Q: The target is a Toprim domain-containing protein from a Theionarchaea archaeon, possibly just one domain of it: MNREKRIETVWQLIQALKNEPDVLILVEGQRDMEALRRLGITHEIKTVGGKRVFDDYSIFEGKNIIILTDFDHAGRVLFNRLRVELEVMGYRPCVYYWTTLRESTRGFIKAIEELDTYVQSMKKEGII

The starting design is a 77-residue minibinder: SLEALLAEVLQSPEVDAFERELAENADDPGDRRVLELLRRARAGESVSEADMLAIVESFYAFEEPTDAEVEYMRENQ

Predicted complex (target, then binder):
Amino acid sequence: MNREKRIETVWQLIQALKNEPDVLILVEGQRDMEALRRLGITHEIKTVGGKRVFDDYSIFEGKNIIILTDFDHAGRVLFNRLRVELEVMGYRPCVYYWTTLRESTRGFIKAIEELDTYVQSMKKEGII
Amino acid sequence: SLEALLAEVLQSPEVDAFERELAENADDPGDRRVLELLRRARAGESVSEADMLAIVESFYAFEEPTDAEVEYMRENQ
């Protein structure tokens, strides 16, 4: 894939995410949350660590649930465990953002915490 | 059963694509380990229950889960 097209996709996806209504984002840890905040994402974010079980599922009511785990092997397995757990509980998490980010950053980053640095590097190159 | 889920993975039309994906990501220790386990299972070697789960979970993250896979994962959290 053309490098510039992949970078443009990442940028447009971040802008689309900012504009999604009623979002709850699940990330692995605090550094992932901080990276998303530096990218200008203001939605509610919950850190899950390595867990796939929640204390209170009512937090998901009425939410556009977006799972943003890391893209390494463990992160891909965790993504699917969280997705399945939420589906079992009657929710429908959105897979679009994680899937598109993973494919568009394949070979360049493996973690959400790297996303801000990656985007800033592309801005310095004038690509976005 | 976990043995039945592994058999479905090994018989999947996507198993070759799955193996290629693991091989392309072999710099990741988790992908490298599952690749080793998958190759042993495909060769007819016996693998532990924990190793069967590792293969199945990895395939499930690569491919959309079946209802049986979802039920197994829910019951064995």

Where do they meet?

A: Mainly along a helical stretch of the target from His73 to Met89, where arginines lie among exposed valines, with further contacts around Arg102 and Arg106. Every structure and outcome here comes from prediction, and none from laboratory measurement.

Q: The starting design is the current lead. Its Glu57, in helix 4, rests on the target's Val77 and forms a salt bridge with Arg81. What does Glu57Asp do?

A: It is predicted to be neutral. Aspartate keeps both interactions, so the shorter acid apparently reaches far enough, although binder Asp27 loses its salt bridge to target Lys110. The lead stays.

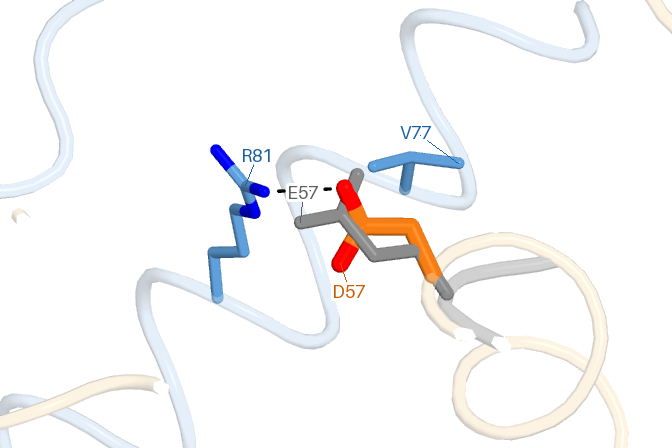
Glu57Asp beside target Val77 and Arg81, with the old side chain gray, the new one orange and target residues blue. Here and below, any dashes link polar atoms that lie close in one sampled model; the text goes by what most predictions agree on, which may be fewer bonds.

Q: Binder Glu21 pairs with the target's Arg102 and Arg106, while binder Ser58 lies against the target's His73 and hydrogen-bonds to it. What about Glu21Thr with Ser58Asp?

A: Predicted affinity decreases sharply, and no reliable complex emerges. Removing a charge partner for the arginines could hurt, as could adding charge beside the histidine, but this mutant cannot separate the two.

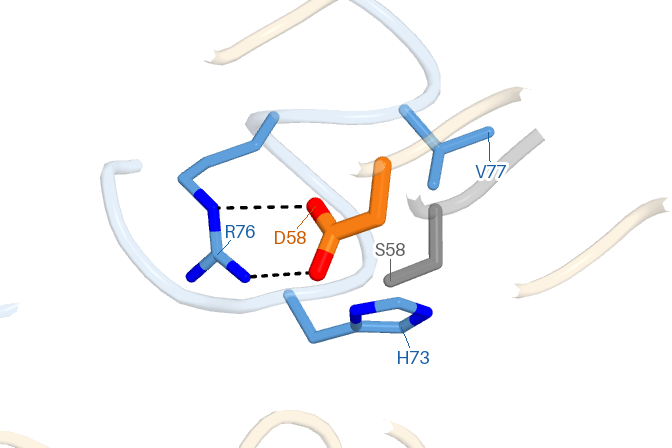
Ser58Asp with target His73, Arg76 and Val77.

Q: Binder Tyr60 grazes target Asn80, and the binder's terminal Gln77 hydrogen-bonds to target Glu85. How do Tyr60Phe and Gln77Asp fare?

A: They are predicted to be tolerated, without displacing the lead. Phe60 remains marginal, while Asp77 forms salt bridges with the target's Arg52 and Arg81, perhaps trading one polar attachment for another of similar worth.

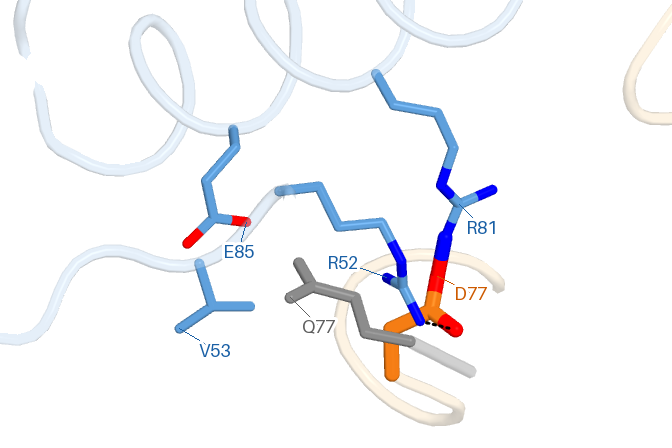
Gln77Asp with target Arg52, Val53, Arg81 and Glu85.

Q: Binder Glu64, in a loop, pairs with target Arg83, and binder Asn76 has no lasting contact. What happens with Glu64Pro and Asn76Asp?

A: Predicted affinity is essentially unchanged, so neither is kept. Proline only brushes Arg83, and Asp76 also finds no partner. That salt bridge seems dispensable.

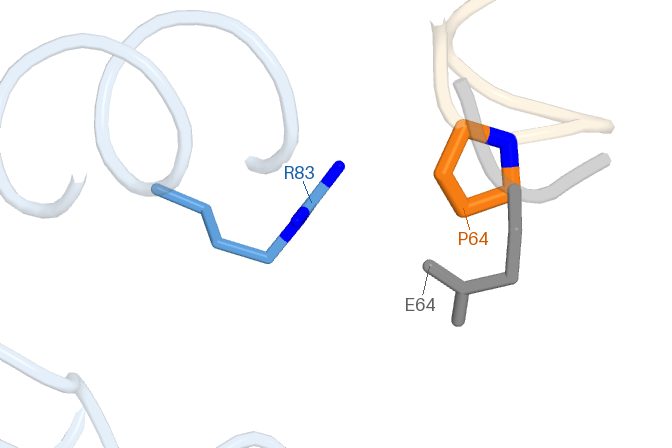
Glu64Pro beside target Arg83.

Q: Ala61, in the binder's helix 4, sits against target Arg76 and Val77. Suppose Ala61Thr joins Glu21Asp, which alters the partner of target Arg102 and Arg106?

A: This is expected to be a much weaker binder. Asp21 hardly reaches the arginines, while Thr61 keeps alanine's contacts. Binder Ser58 stops packing against target His73, and the Asp27 bridge to target Lys110 disappears. Short reach at 21 or extra bulk at 61 could be responsible.

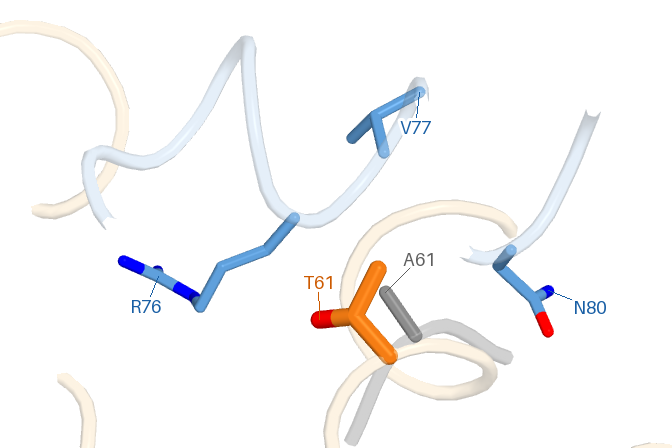
Ala61Thr with target Arg76, Val77 and Asn80.

Q: Met73, in the binder's helix 5, only skims target Arg81, and Gln77 has its hydrogen bond to target Glu85. What do Met73Val and Gln77Met do?

A: The pair is predicted to be beneficial and is carried forward in the current lead. Val73 settles against target Val84 and Glu85, and Met77 against Glu85, Val88 and Met89, though binder Asp27 lets go of target Lys110. Covering this largely nonpolar patch probably explains the gain, which neither substitution can claim alone.

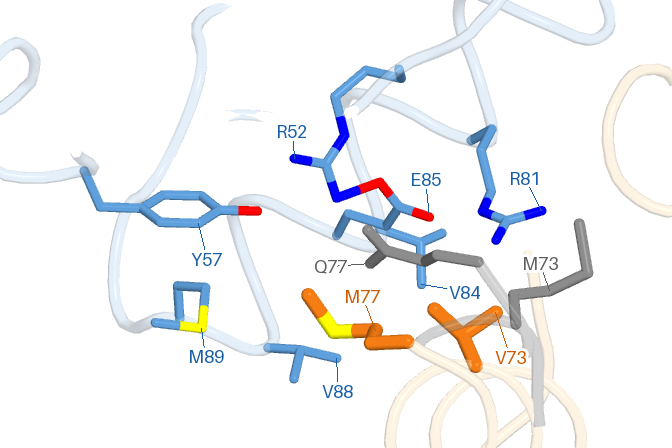
Gln77Met and Met73Val near target Val84, Glu85, Val88 and Met89, with the old binder overlaid on the new pose.

Q: What about Ser58Asp alone, replacing the serine that nestles against target His73 and hydrogen-bonds to it?

A: It is predicted to be highly damaging. Aspartate keeps a hydrogen bond and even adds a salt bridge to target Arg76, but no longer packs on His73. Binder Asp28 also loses its packing on that histidine, binder Ala61 leaves target Val77, and binder Tyr60 shifts its backbone hydrogen bond from target Asn80 to Arg83. The larger, charged group seems to upset a close fit, which might also explain the earlier Glu21Thr and Ser58Asp result.

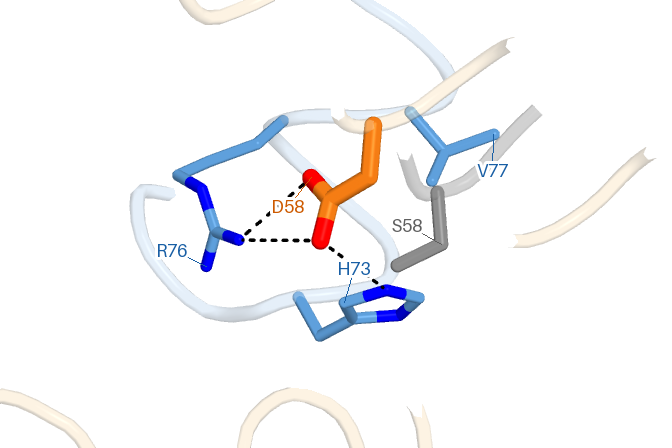
Ser58Asp among target His73, Arg76 and Val77.

Q: Asp31, in the binder's helix 3, touches target His73 and forms a salt bridge with Arg76. How does Asp31Met compare?

A: Predicted affinity falls steeply, leaving no trustworthy pose. Methionine is longer and cannot pair with arginine, so fit and charge may both suffer.

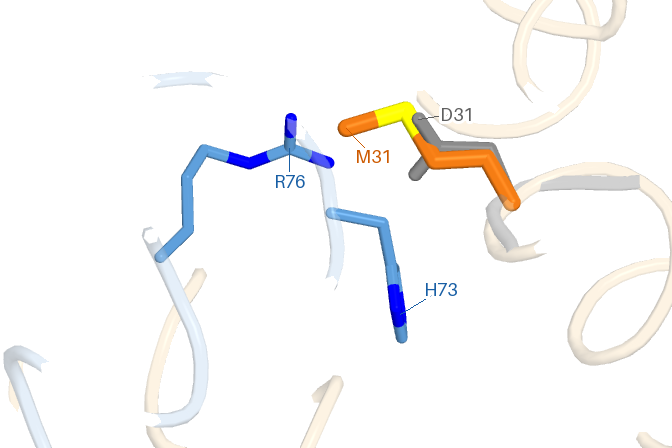
Asp31Met near target His73 and Arg76, overlaid on the earlier pose.

Q: Binder Gly30 lies at the edge of target His73, and binder Val70 lightly touches target Val84 and Val88. What of Gly30Asn with Val70Phe?

A: Together they are predicted to be strongly deleterious, and the binder's placement becomes uncertain. Both add bulk, so light contact may not mean spare room, but either could be at fault.

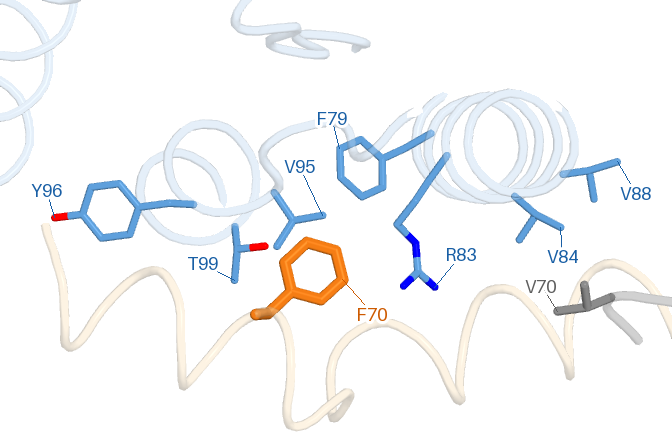
Val70Phe near target Phe79, Arg83, Val84 and Val88, overlaid on the earlier pose.

Q: Arg74, in the binder's helix 5, leans on target Val88. What does Arg74Leu do?

A: It is expected to make a weaker binder, so arginine stays. Leucine contacts target Val84 and Val88, and binder Val70 now packs on Val84. However, binder Pro65 leaves that valine, and binder Glu69 loses a hydrogen bond to target Asn80. The branched side chain may shift how the helix sits.

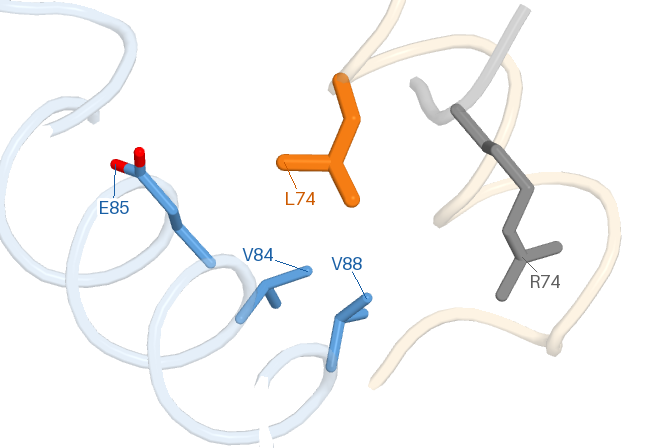
Arg74Leu with target Val84, Glu85 and Val88, the old binder overlaid on the new pose.

Q: Binder Asn25 grazes target Lys110, and binder Val34 packs against target His73. How about Asn25Arg with Val34Arg?

A: Predicted affinity drops greatly, with no dependable arrangement of the chains. Added positive charge could be repelled by this basic surface, or Arg34 could crowd the histidine; their shares are unknown.

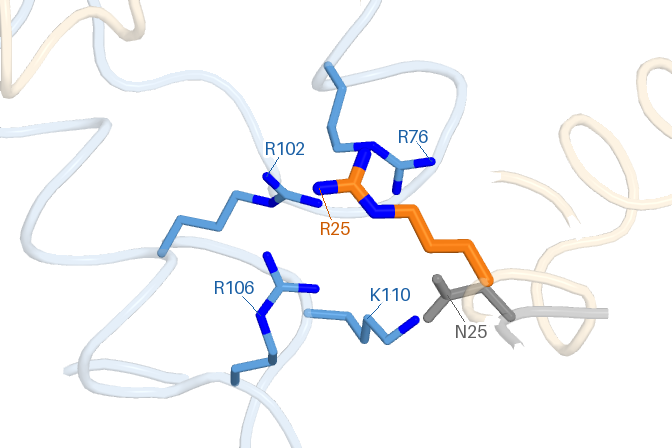
Asn25Arg near target Arg76, Arg102, Arg106 and Lys110, overlaid on the earlier pose.

Q: Binder Asp31 engages target His73 and Arg76, while binder Val73 rests on target Val84 and Glu85. What do Asp31Asn and Val73Ile give?

A: A far weaker binder is expected, and its position is unresolved. Asparagine keeps aspartate's size without its charge, which points toward the lost salt bridge, although isoleucine may contribute.

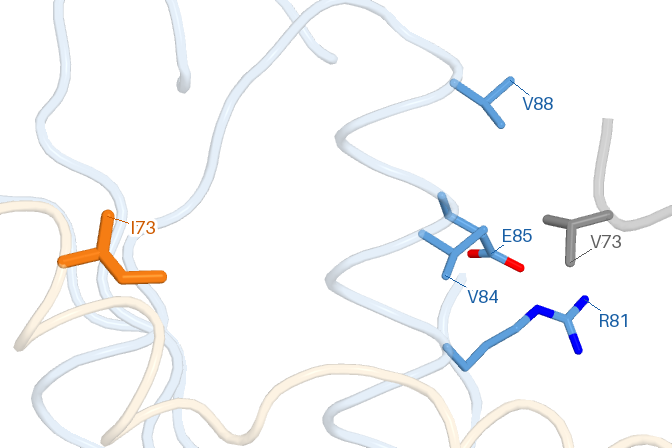
Val73Ile near target Arg81, Val84, Glu85 and Val88, overlaid on the earlier pose.

Q: And Asp31Gln alone, at that same contact with target His73 and Arg76?

A: It is predicted to be severely damaging, again without a credible complex. Methionine, asparagine and glutamine all lack the negative charge, suggesting that pairing with Arg76 anchors this region.

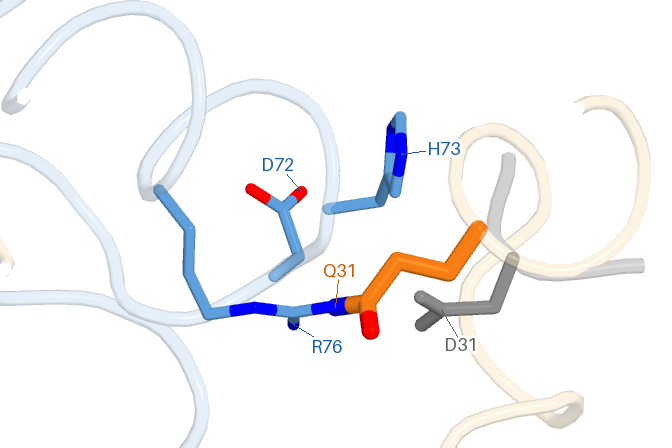
Asp31Gln near target Asp72, His73 and Arg76, overlaid on the earlier pose.

Q: Asp28, in a binder loop, packs on target His73 and hydrogen-bonds to its backbone, close to the like charge of Asp72. What if Asp28Asn accompanies Val73Ile, at the contact with target Val84 and Glu85?

A: Predicted affinity decreases heavily, and no pose is convincing. Any relief of repulsion is apparently outweighed. Asparagine may accept the backbone hydrogen bond less well, but isoleucine, never tested alone, could also be the cause.

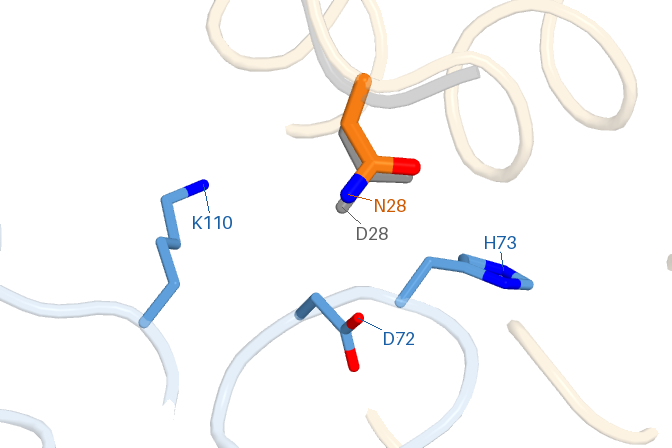
Asp28Asn near target Asp72, His73 and Lys110, overlaid on the earlier pose.

Q: What about Asp28Arg with Gly30Pro, replacing that hydrogen-bonding aspartate and the glycine skimming target His73?

A: The combination is predicted to be very deleterious, with no well-defined docking. Arginine might complement target Asp72, but its side chain cannot accept the backbone hydrogen bond, and proline may distort the start of helix 3. Either could matter.

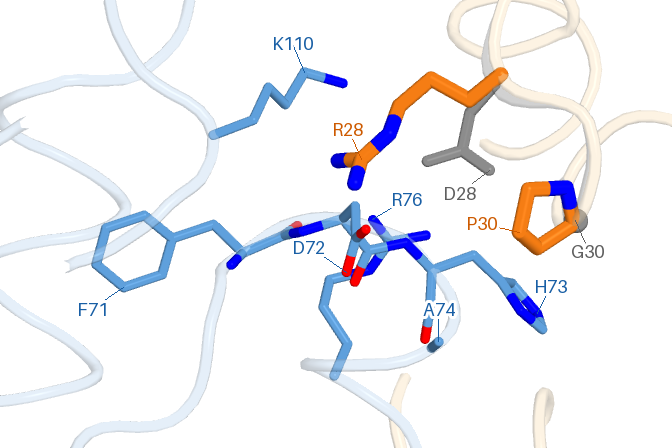
Asp28Arg and Gly30Pro near target Asp72, His73, Arg76 and Lys110, overlaid on the earlier pose.

Q: Binder Glu57 contacts target Val77 and Arg81, and binder Arg74 lies on target Val88. How do Glu57Asp and Arg74Ala do together?

A: Predicted affinity increases, and both enter the current lead. Asp57 now only brushes its partners, while Ala74 still covers Val88. Binder Val70 gains packing on target Val84, binder Glu64 pairs with target Arg83, and binder Glu69 loses its bond to target Asn80. Alanine may let the helix settle where leucine did not. The neutral prediction for Glu57Asp alone hints that alanine matters more, but that was in a different background.

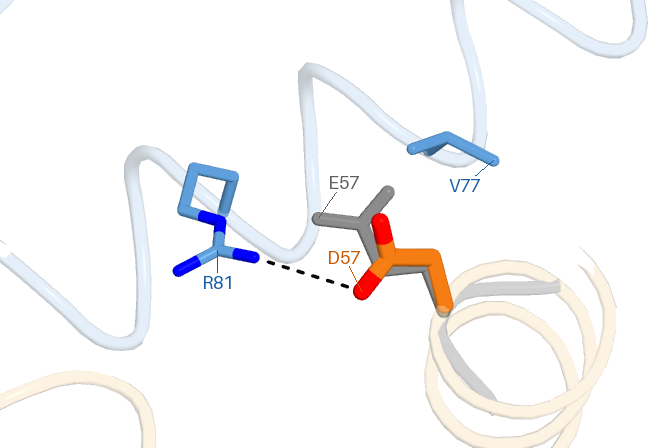
Glu57Asp beside target Val77 and Arg81.

Q: Glu69, in the binder's helix 5, now has no stable contact with the target. What does Glu69Phe do?

A: It is predicted to be advantageous and is retained. The ring only lightly touches target Asn80, Arg81 and Val84, while binder Asp57 regains packing on target Val77. These modest contacts do not clearly explain the gain.

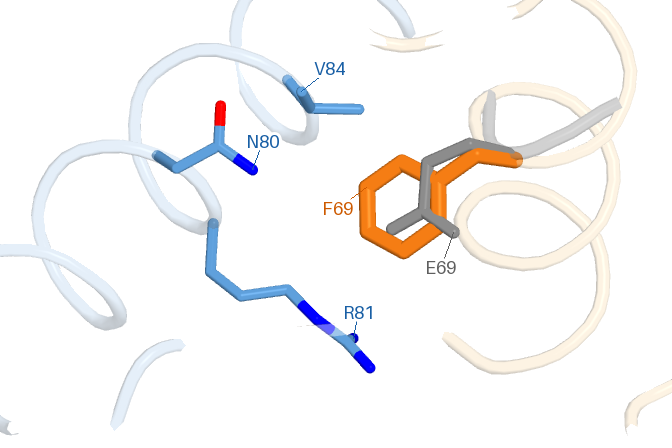
Glu69Phe with target Asn80, Arg81 and Val84.

Q: Which design comes out best overall?

A: The one carrying Glu57Asp, Glu69Phe, Met73Val, Arg74Ala and Gln77Met: SLEALLAEVLQSPEVDAFERELAENADDPGDRRVLELLRRARAGESVSEADMLAIVDSFYAFEEPTDAFVEYVAENM

It is expected to be a much stronger binder than the start, and its interface is confidently predicted.

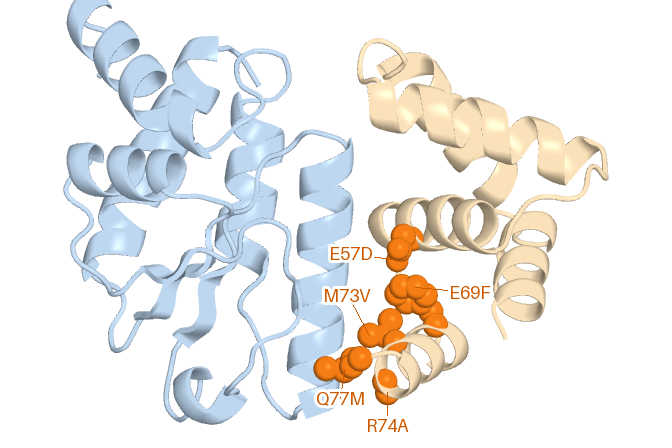
The final complex, with the target pale blue, the binder pale orange and side chains that differ from the start as orange spheres.

Q: What does this target want from a binder?

A: The predictions favor a close polar fit around the target's His73 and Arg76. The evidence is clearest for binder Asp31, which supplies a negative charge, and Ser58, a small, neutral hydrogen-bonding residue. Asp28, Gly30, Val34 and Ala61 also seem worth keeping, though they were changed only in pairs.

Acids face the target's other arginines: Glu21 meets Arg106, Asp57 meets Arg81, and Glu64 meets Arg83, although that last pairing appears optional. Over the target's Val84, Val88 and Met89, the predictions favor compact nonpolar residues at binder positions 70, 73 and 74, with methionine at 77 and phenylalanine nearby at 69.

They disfavor removing the charge at 31, aspartate at 58 and leucine at 74. Less certainly, they argue against shortening Glu21, enlarging Val70 or Val73, and adding arginines near the basic surface. An extra salt bridge or nonpolar contact is no guarantee of a predicted gain when neighboring residues lose their fit.